The target is a plasmid stabilisation system protein from Neisseriaceae, or possibly one domain of it. Its site combines a strand near the N-terminus with neighbouring helices bearing hydrophobic and acidic side chains.

Target sequence: MYKIQFDPFYELELEQILISIITDYTMDYAQKIVQQLDQTIVQLQTFPKMYAVYADVPLYRKFTVAQKYTVFYTVDDEEQVITIVHIFPSMRDLPSLLN

The binder is a nanobody, starting as: QVQLVESGGALVQPGGSLRLSCAASGFTGRISAMRWYRQAPGKEREWVAAIYGSIGLPTYEDSVKGRFTISRDDARNTVYLQMNSLKPEDTAVYYCAAIGPSDDDDDDDRYYYMHWGQGTQVTVSS

Modelled complex:
Amino acid sequence: MYKIQFDPFYELELEQILISIITDYTMDYAQKIVQQLDQTIVQLQTFPKMYAVYADVPLYRKFTVAQKYTVFYTVDDEEQVITIVHIFPSMRDLPSLLN
Amino acid sequence: QVQLVESGGALVQPGGSLRLSCAASGFTGRISAMRWYRQAPGKEREWVAAIYGSIGLPTYEDSVKGRFTISRDDARNTVYLQMNSLKPEDTAVYYCAAIGPSDDDDDDDRYYYMHWGQGTQVTVSS
Repeated sequence: MYKIQFDPFYELELEQILISIITDYTMDYAQKIVQQLDQTIVQLQTFPKMYAVYADVPLYRKFTVAQKYTVFYTVDDEEQVITIVHIFPSMRDLPSLLN
Repeated sequence: QVQLVESGGALVQPGGSLRLSCAASGFTGRISAMRWYRQAPGKEREWVAAIYGSIGLPTYEDSVKGRFTISRDDARNTVYLQMNSLKPEDTAVYYCAAIGPSDDDDDDDRYYYMHWGQGTQVTVSS
């Protein structure tokens, strides 16, 4: 079973996302995000490579929660460590992020 | 030195209530999220509830929503899971989990790590 470590950037990004969702949408939606994150992250300890490599930066693997937020992570097989690095709104929202 | 200690697991009849506690120690500062998972025999560990962020956002798995309530006592670094209207399918070992600093000298200090408690047994049986 792999050890999971979290980049402080991920923690800050997630906090900002949850505050934004509660402010602009609903508490129920924020709860859905957290539920999917927590369930997926625990599964990664057993199946670290269950999600696809991110083609633009192959060091990363990625998964999506609620079809709107993408989590990037890395797998170190030698140390048996997963690093959760970032969470961002999915690339389909890129034009709004560039403005 | 990071520890999570669950307590309160017991044998109860269907329809009964239990309150689980998870006491945290060795964490620096406020714990950003406290989580409850459960594992029934022969099943994978499943997420049950969490209280998240500085805002204290409570979150529940659908099958426990309305029956379970998660709450947090920041002064004691303790999280509670009040379980009402218990059903036989709630039978499991309940684990708490939290992200915090490393408790292993070999770990990289720049990162945070998932920590788990030892678990507490809840049995709902007539």

Numbering is sequential along each chain, not by an antibody scheme. All structures and effects on binding are computed, and none has been tested experimentally.

## Mutant 1

In the binder's CDR3, I99 and M114 rest on target F6, while Y111 covers target Q5, F6, D7 and T83. What does I99R+Y111P+M114T do?

Result: It scores below the starting design. R99 gains a salt bridge to target E11, but P111 keeps only Q5 and T114 hardly reaches F6. Lost packing may outweigh the new charge pair.

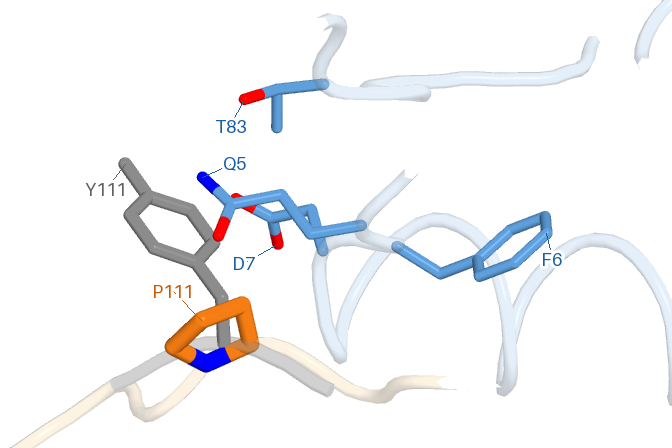
Y111P beside target Q5, F6, D7 and T83, with the old side chain gray, the new orange and target residues blue. Dashes in these pictures mark polar contacts in a single prediction; a bond that most other predictions lack is treated as absent in the text.

## Mutant 2

Binder Y113 lies against target K3 and Q5, hydrogen-bonding to the latter. How does Y113A fare?

Result: The calculation disfavors it and finds no reliable binding arrangement. Alanine is probably too short to supply those contacts.

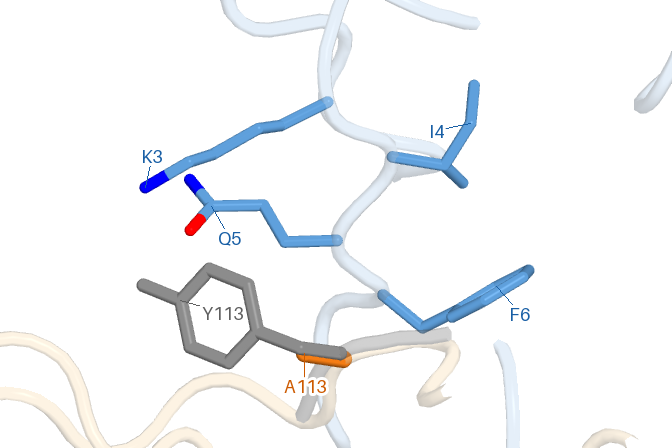
Y113A beside target K3, I4, Q5 and F6.

## Mutant 3

What if Y113R puts a long, positive side chain in place of that tyrosine on target K3 and Q5?

Result: This scores below the start. R113 finds no lasting contact, and binder D107 loses its salt bridge to target K3, although binder R110 gains one to D7. In this setting, arginine apparently fails to replace the ring's packing.

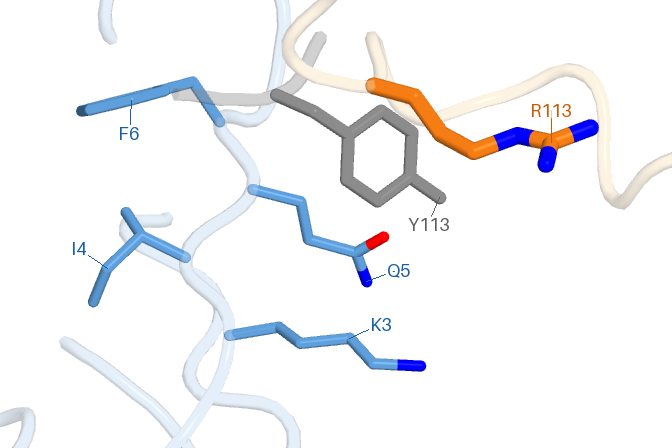
Y113R beside target K3, I4, Q5 and F6.

## Mutant 4

Binder D107 pairs with the positive charge of target K3. What follows from D107Y?

Result: The replacement is predicted to be damaging. Y107 has no stable partner, and losing the charge pair may be the cost, despite a new one between binder R30 and target E15.

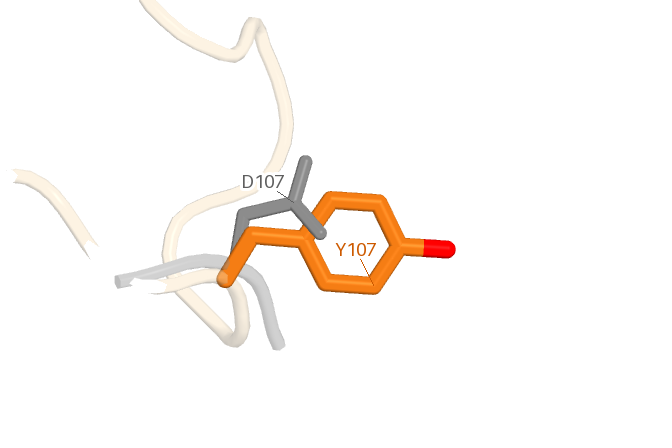
D107Y, with the old binder overlaid on the new pose and no target residue near enough to draw.

## Mutant 5

And if D107S trades the same salt bridge with target K3 for a small polar group?

Result: It too is disfavored. S107 holds no contact, and binder Y111 and Y112 lose some packing, though M114 gains a backbone hydrogen bond to target I4. Both large and small replacements fare worse, suggesting that aspartate's charge or influence on loop shape matters.

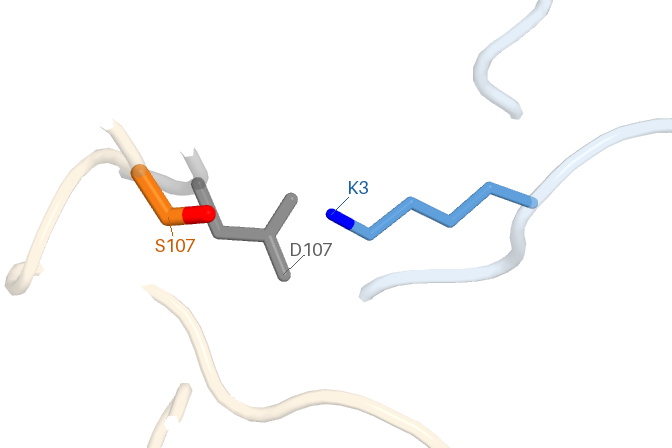
D107S near target K3.

## Mutant 6

Binder Y52, in CDR2, sits on target L14, L18 and V34, while binder I99 and M114 meet target F6. How does Y52T+I99T+M114E compare?

Result: It scores above the start and becomes the running best. T52 only grazes its patch, T99 keeps F6, and E114 bonds backbone to backbone with target I4. Binder R110 pairs with target D7 as binder D107 releases K3. Smaller side chains may let the loops settle differently, but no replacement is isolated here.

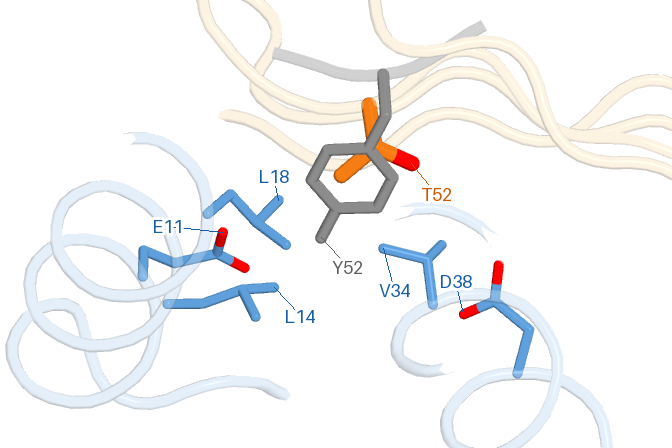
Y52T among target E11, L14, L18, V34 and D38.

## Mutant 7

Binder R35, in CDR1, leans on target D38 and forms a salt bridge with it. What happens with R35A?

Result: The mutant falls far below the running best and cannot be placed confidently on the target. The charge pair probably anchors the binder to this helix.

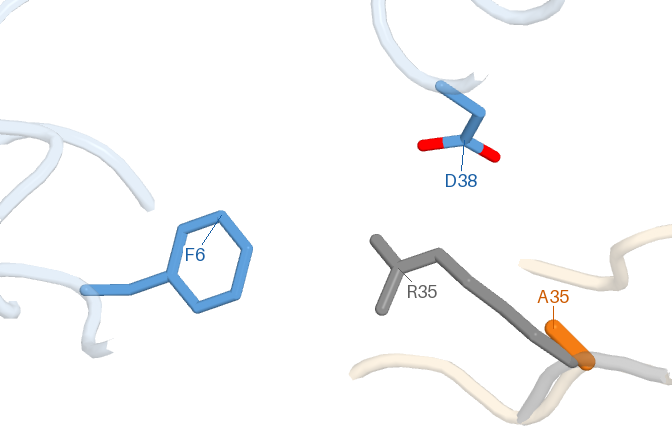
R35A overlaid on the earlier pose, near target F6 and D38.

## Mutant 8

Binder S32, also in CDR1, hydrogen-bonds to target E11. Does S32G change the prediction?

Result: Yes, it is disfavored. G32 makes no steady contact and binder Y112 leaves E11, although binder I55 gains target L18 and I19. A side chain that reaches E11 seems useful.

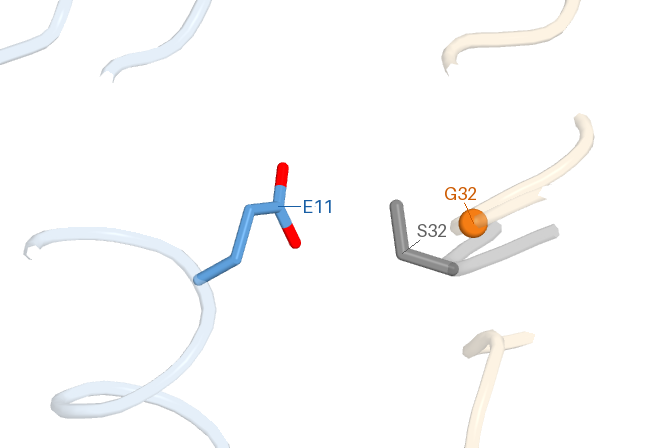
S32G beside target E11.

## Mutant 9

In CDR2, binder L57 touches target L18, M27, A30 and Q31, and T59 touches Q31 and V34. Binder Y112 meets target P8 and E11 and shares a backbone hydrogen bond with F6. What comes of L57W+T59Y+Y112F?

Result: It is predicted to be severely damaging. The binder shifts, leaving W57 brushing target F88 and L98, Y59 on E13 and F88, and F112 on T83. The larger CDR2 side chains may not fit the original surface.

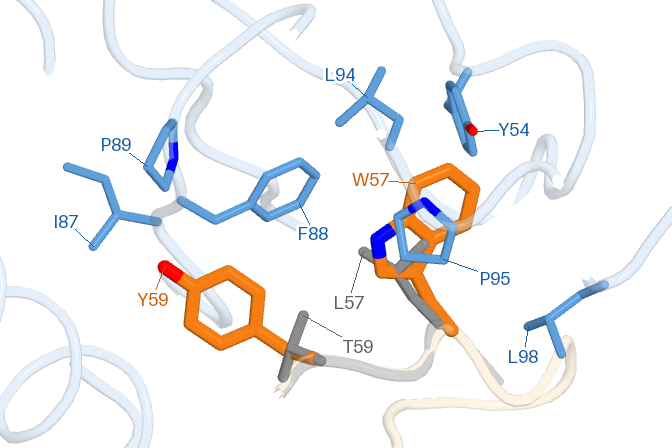
L57W+T59Y near target F88, P89 and L98, with the old binder overlaid on the new pose.

## Mutant 10

Binder T99, Y111 and Y112 all engage target F6, and the tyrosines between them also cover Q5, D7, P8, E11 and T83. Where does T99M+Y111N+Y112W land?

Result: Far below the running best, with no dependable placement. Shrinking one ring while enlarging its neighbour could spoil the fit along the strand, but the cause is unresolved.

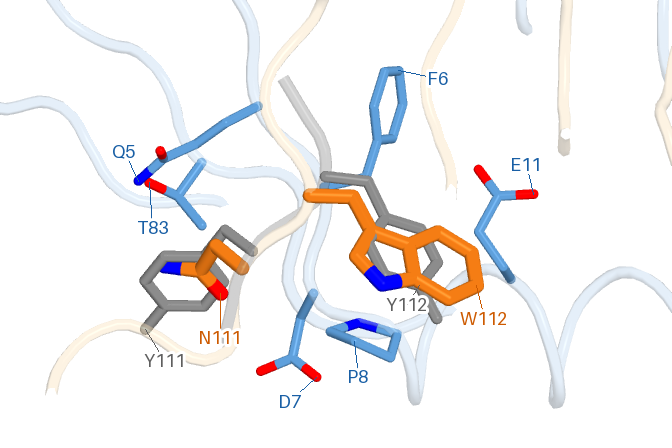
Y111N+Y112W beside target Q5, F6, D7, P8, E11 and T83.

## Mutant 11

Binder R35 pairs with target D38, L57 covers the patch around target M27, and Y113 hydrogen-bonds to target Q5. What about R35L+L57S+Y113F?

Result: The calculation strongly disfavors it and yields no trustworthy complex. Judging from R35A, losing the arginine could suffice, though the other replacements may contribute.

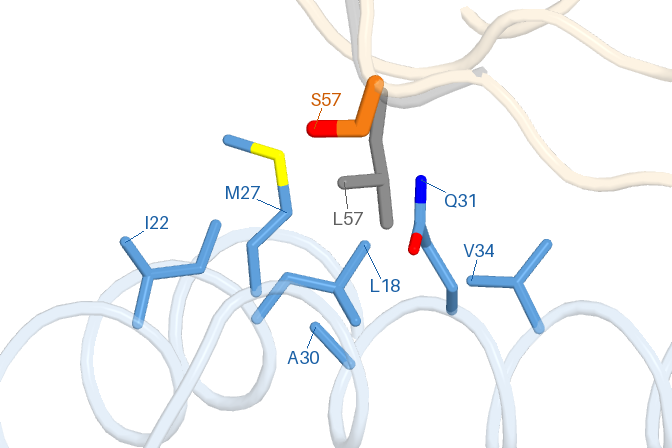
L57S overlaid on the earlier pose, near target L18, M27, A30 and Q31.

## Mutant 12

Binder S54 hydrogen-bonds to target E15, I55 skims E15 and I22, and T59 rests on Q31 and V34. How is S54T+I55V+T59A received?

Result: It scores far below the running best. Local contacts largely survive and do not explain the drop. In the framework, however, binder Y37 leaves target V42, while W47 and D62 lose hydrogen bonds to target D38 and Q35, which may indicate poorer seating.

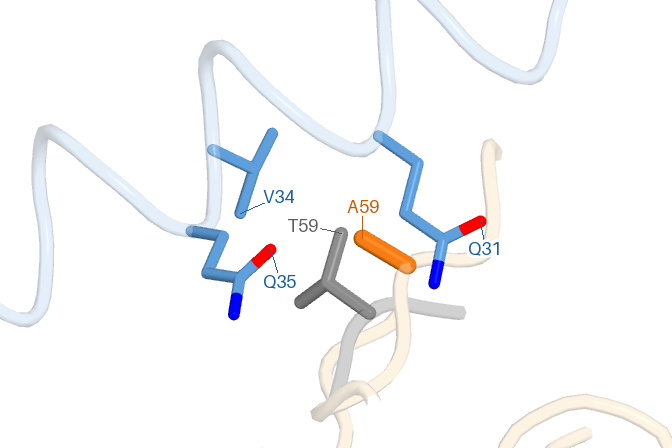
T59A beside target Q31, V34 and Q35.

## Mutant 13

Binder S54 bonds to target E15, L57 covers the target's M27 patch, and R110 pairs with target D7 while lying on P8 and F9. What does S54R+L57V+R110P bring?

Result: A large predicted loss. R54 retains only its backbone bond to E15, V57 trades L18 for V34, and P110 scarcely meets P8. Contacts with target D38 and V42 also thin, so several losses probably add up.

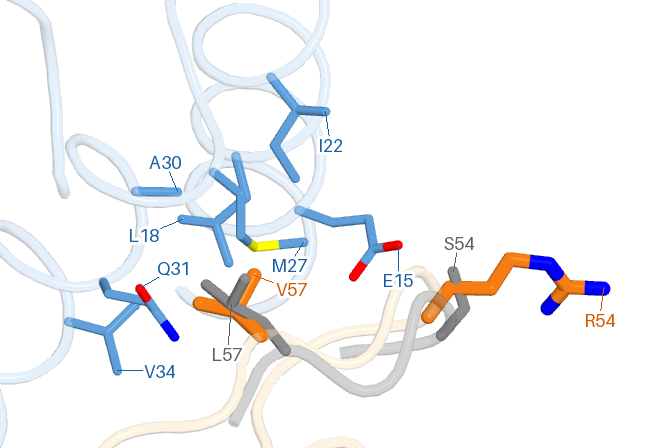
S54R+L57V near target E15, L18, M27 and V34.

## Mutant 14

Binder I55 makes only glancing contact with target E15 and I22. What is the effect of I55S?

Result: It is heavily disfavored, and no convincing pose emerges. The sparse contacts do not explain this; isoleucine might support the shape of CDR2.

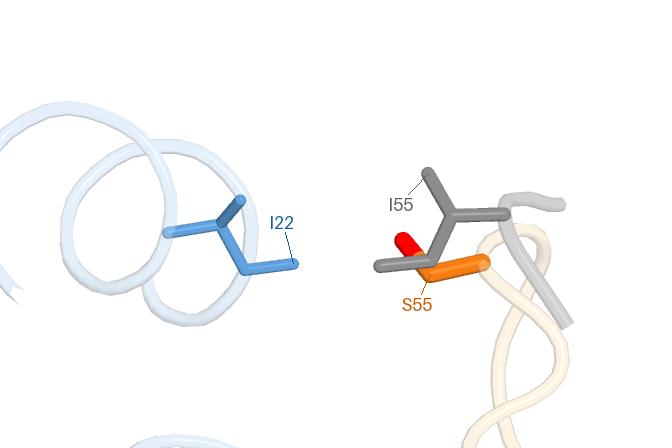
I55S near target I22.

## Mutant 15

Binder E114 meets target I4 through a backbone hydrogen bond. What happens when E114M restores the original residue?

Result: The calculation favors it, making it the running best. M114 keeps that bond and adds packing against target I4 and F6, which likely suit methionine better than a carboxylate. The gain in mutant 6 therefore probably comes from one or both threonines.

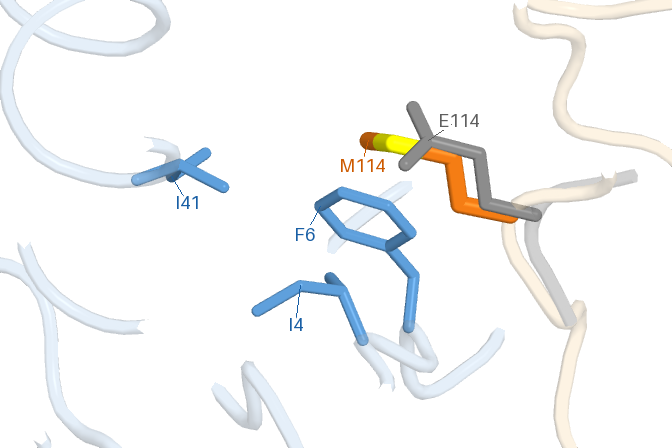
E114M beside target I4, F6 and I41.

## Mutant 16

Binder S32 hydrogen-bonds to target E11, binder D108 has no steady partner, and Y113 rests on and bonds to target Q5. How does S32F+D108P+Y113R fare?

Result: It scores above the running best and is kept. F32 lies against target E11 and L14, P108 stays unengaged, and binder T99 gains a hydrogen bond to E11. R113 lies along target K3 and Q5 and bonds to Q5, despite K3's like charge. Y113R alone is disfavored in the starting design, so it may depend on context or be carried by its companions.

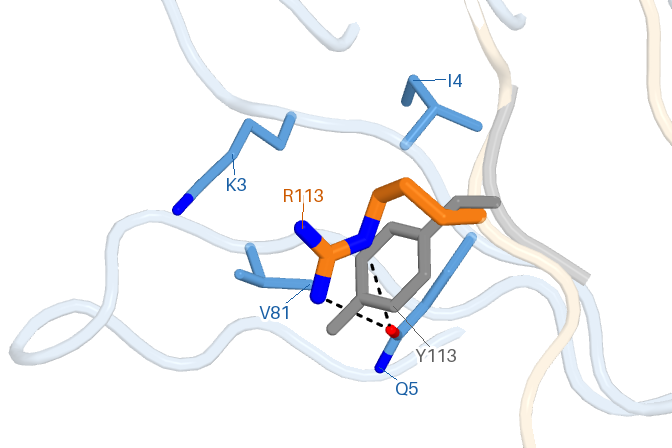
Y113R beside target K3, I4, Q5 and V81.

## What the target wants

The overall best carries S32F+Y52T+I99T+D108P+Y113R. It scores far above the start, with a confidently predicted interface.

Final sequence: QVQLVESGGALVQPGGSLRLSCAASGFTGRIFAMRWYRQAPGKEREWVAAITGSIGLPTYEDSVKGRFTISRDDARNTVYLQMNSLKPEDTAVYYCAATGPSDDDDDPDRYYRMHWGQGTQVTVSS

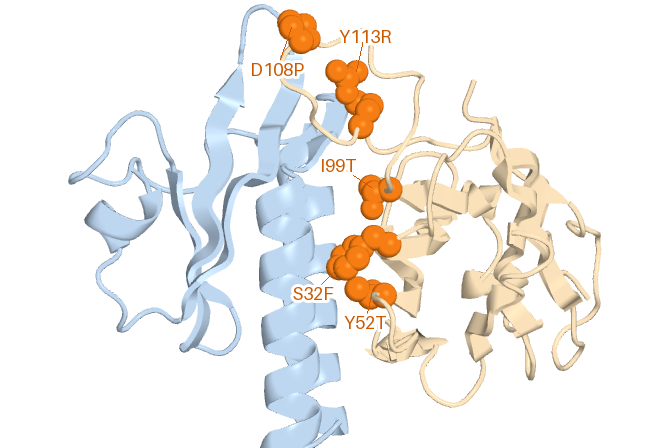
The final complex, with the target pale blue, the binder pale orange and side chains that differ from the start as orange spheres.

On the helices, the predictions favor binder R35 against target D38 and a side chain at binder position 32 that reaches target E11. The favored designs keep I55, a small hydrogen-bonding S54 at target E15, and moderately sized L57 and T59 around target Q31, supported by framework Y37 and W47.

Along the strand, they favor backbone pairing from binder positions 112 and 114, with a hydrophobic methionine at 114. They retain aspartate at 107 and a side chain at 113 long enough to bond to target Q5. Support for binder F32, T52, T99, P108, R110, Y111 and Y112 comes only from combined replacements.

The calculations argue against removing the charge at binder position 35 or 107, putting serine at 55, or stripping the side chain at 32 or 113. Less certainly, they discourage bulky rings at 57 and 59 and proline at 110 or 111.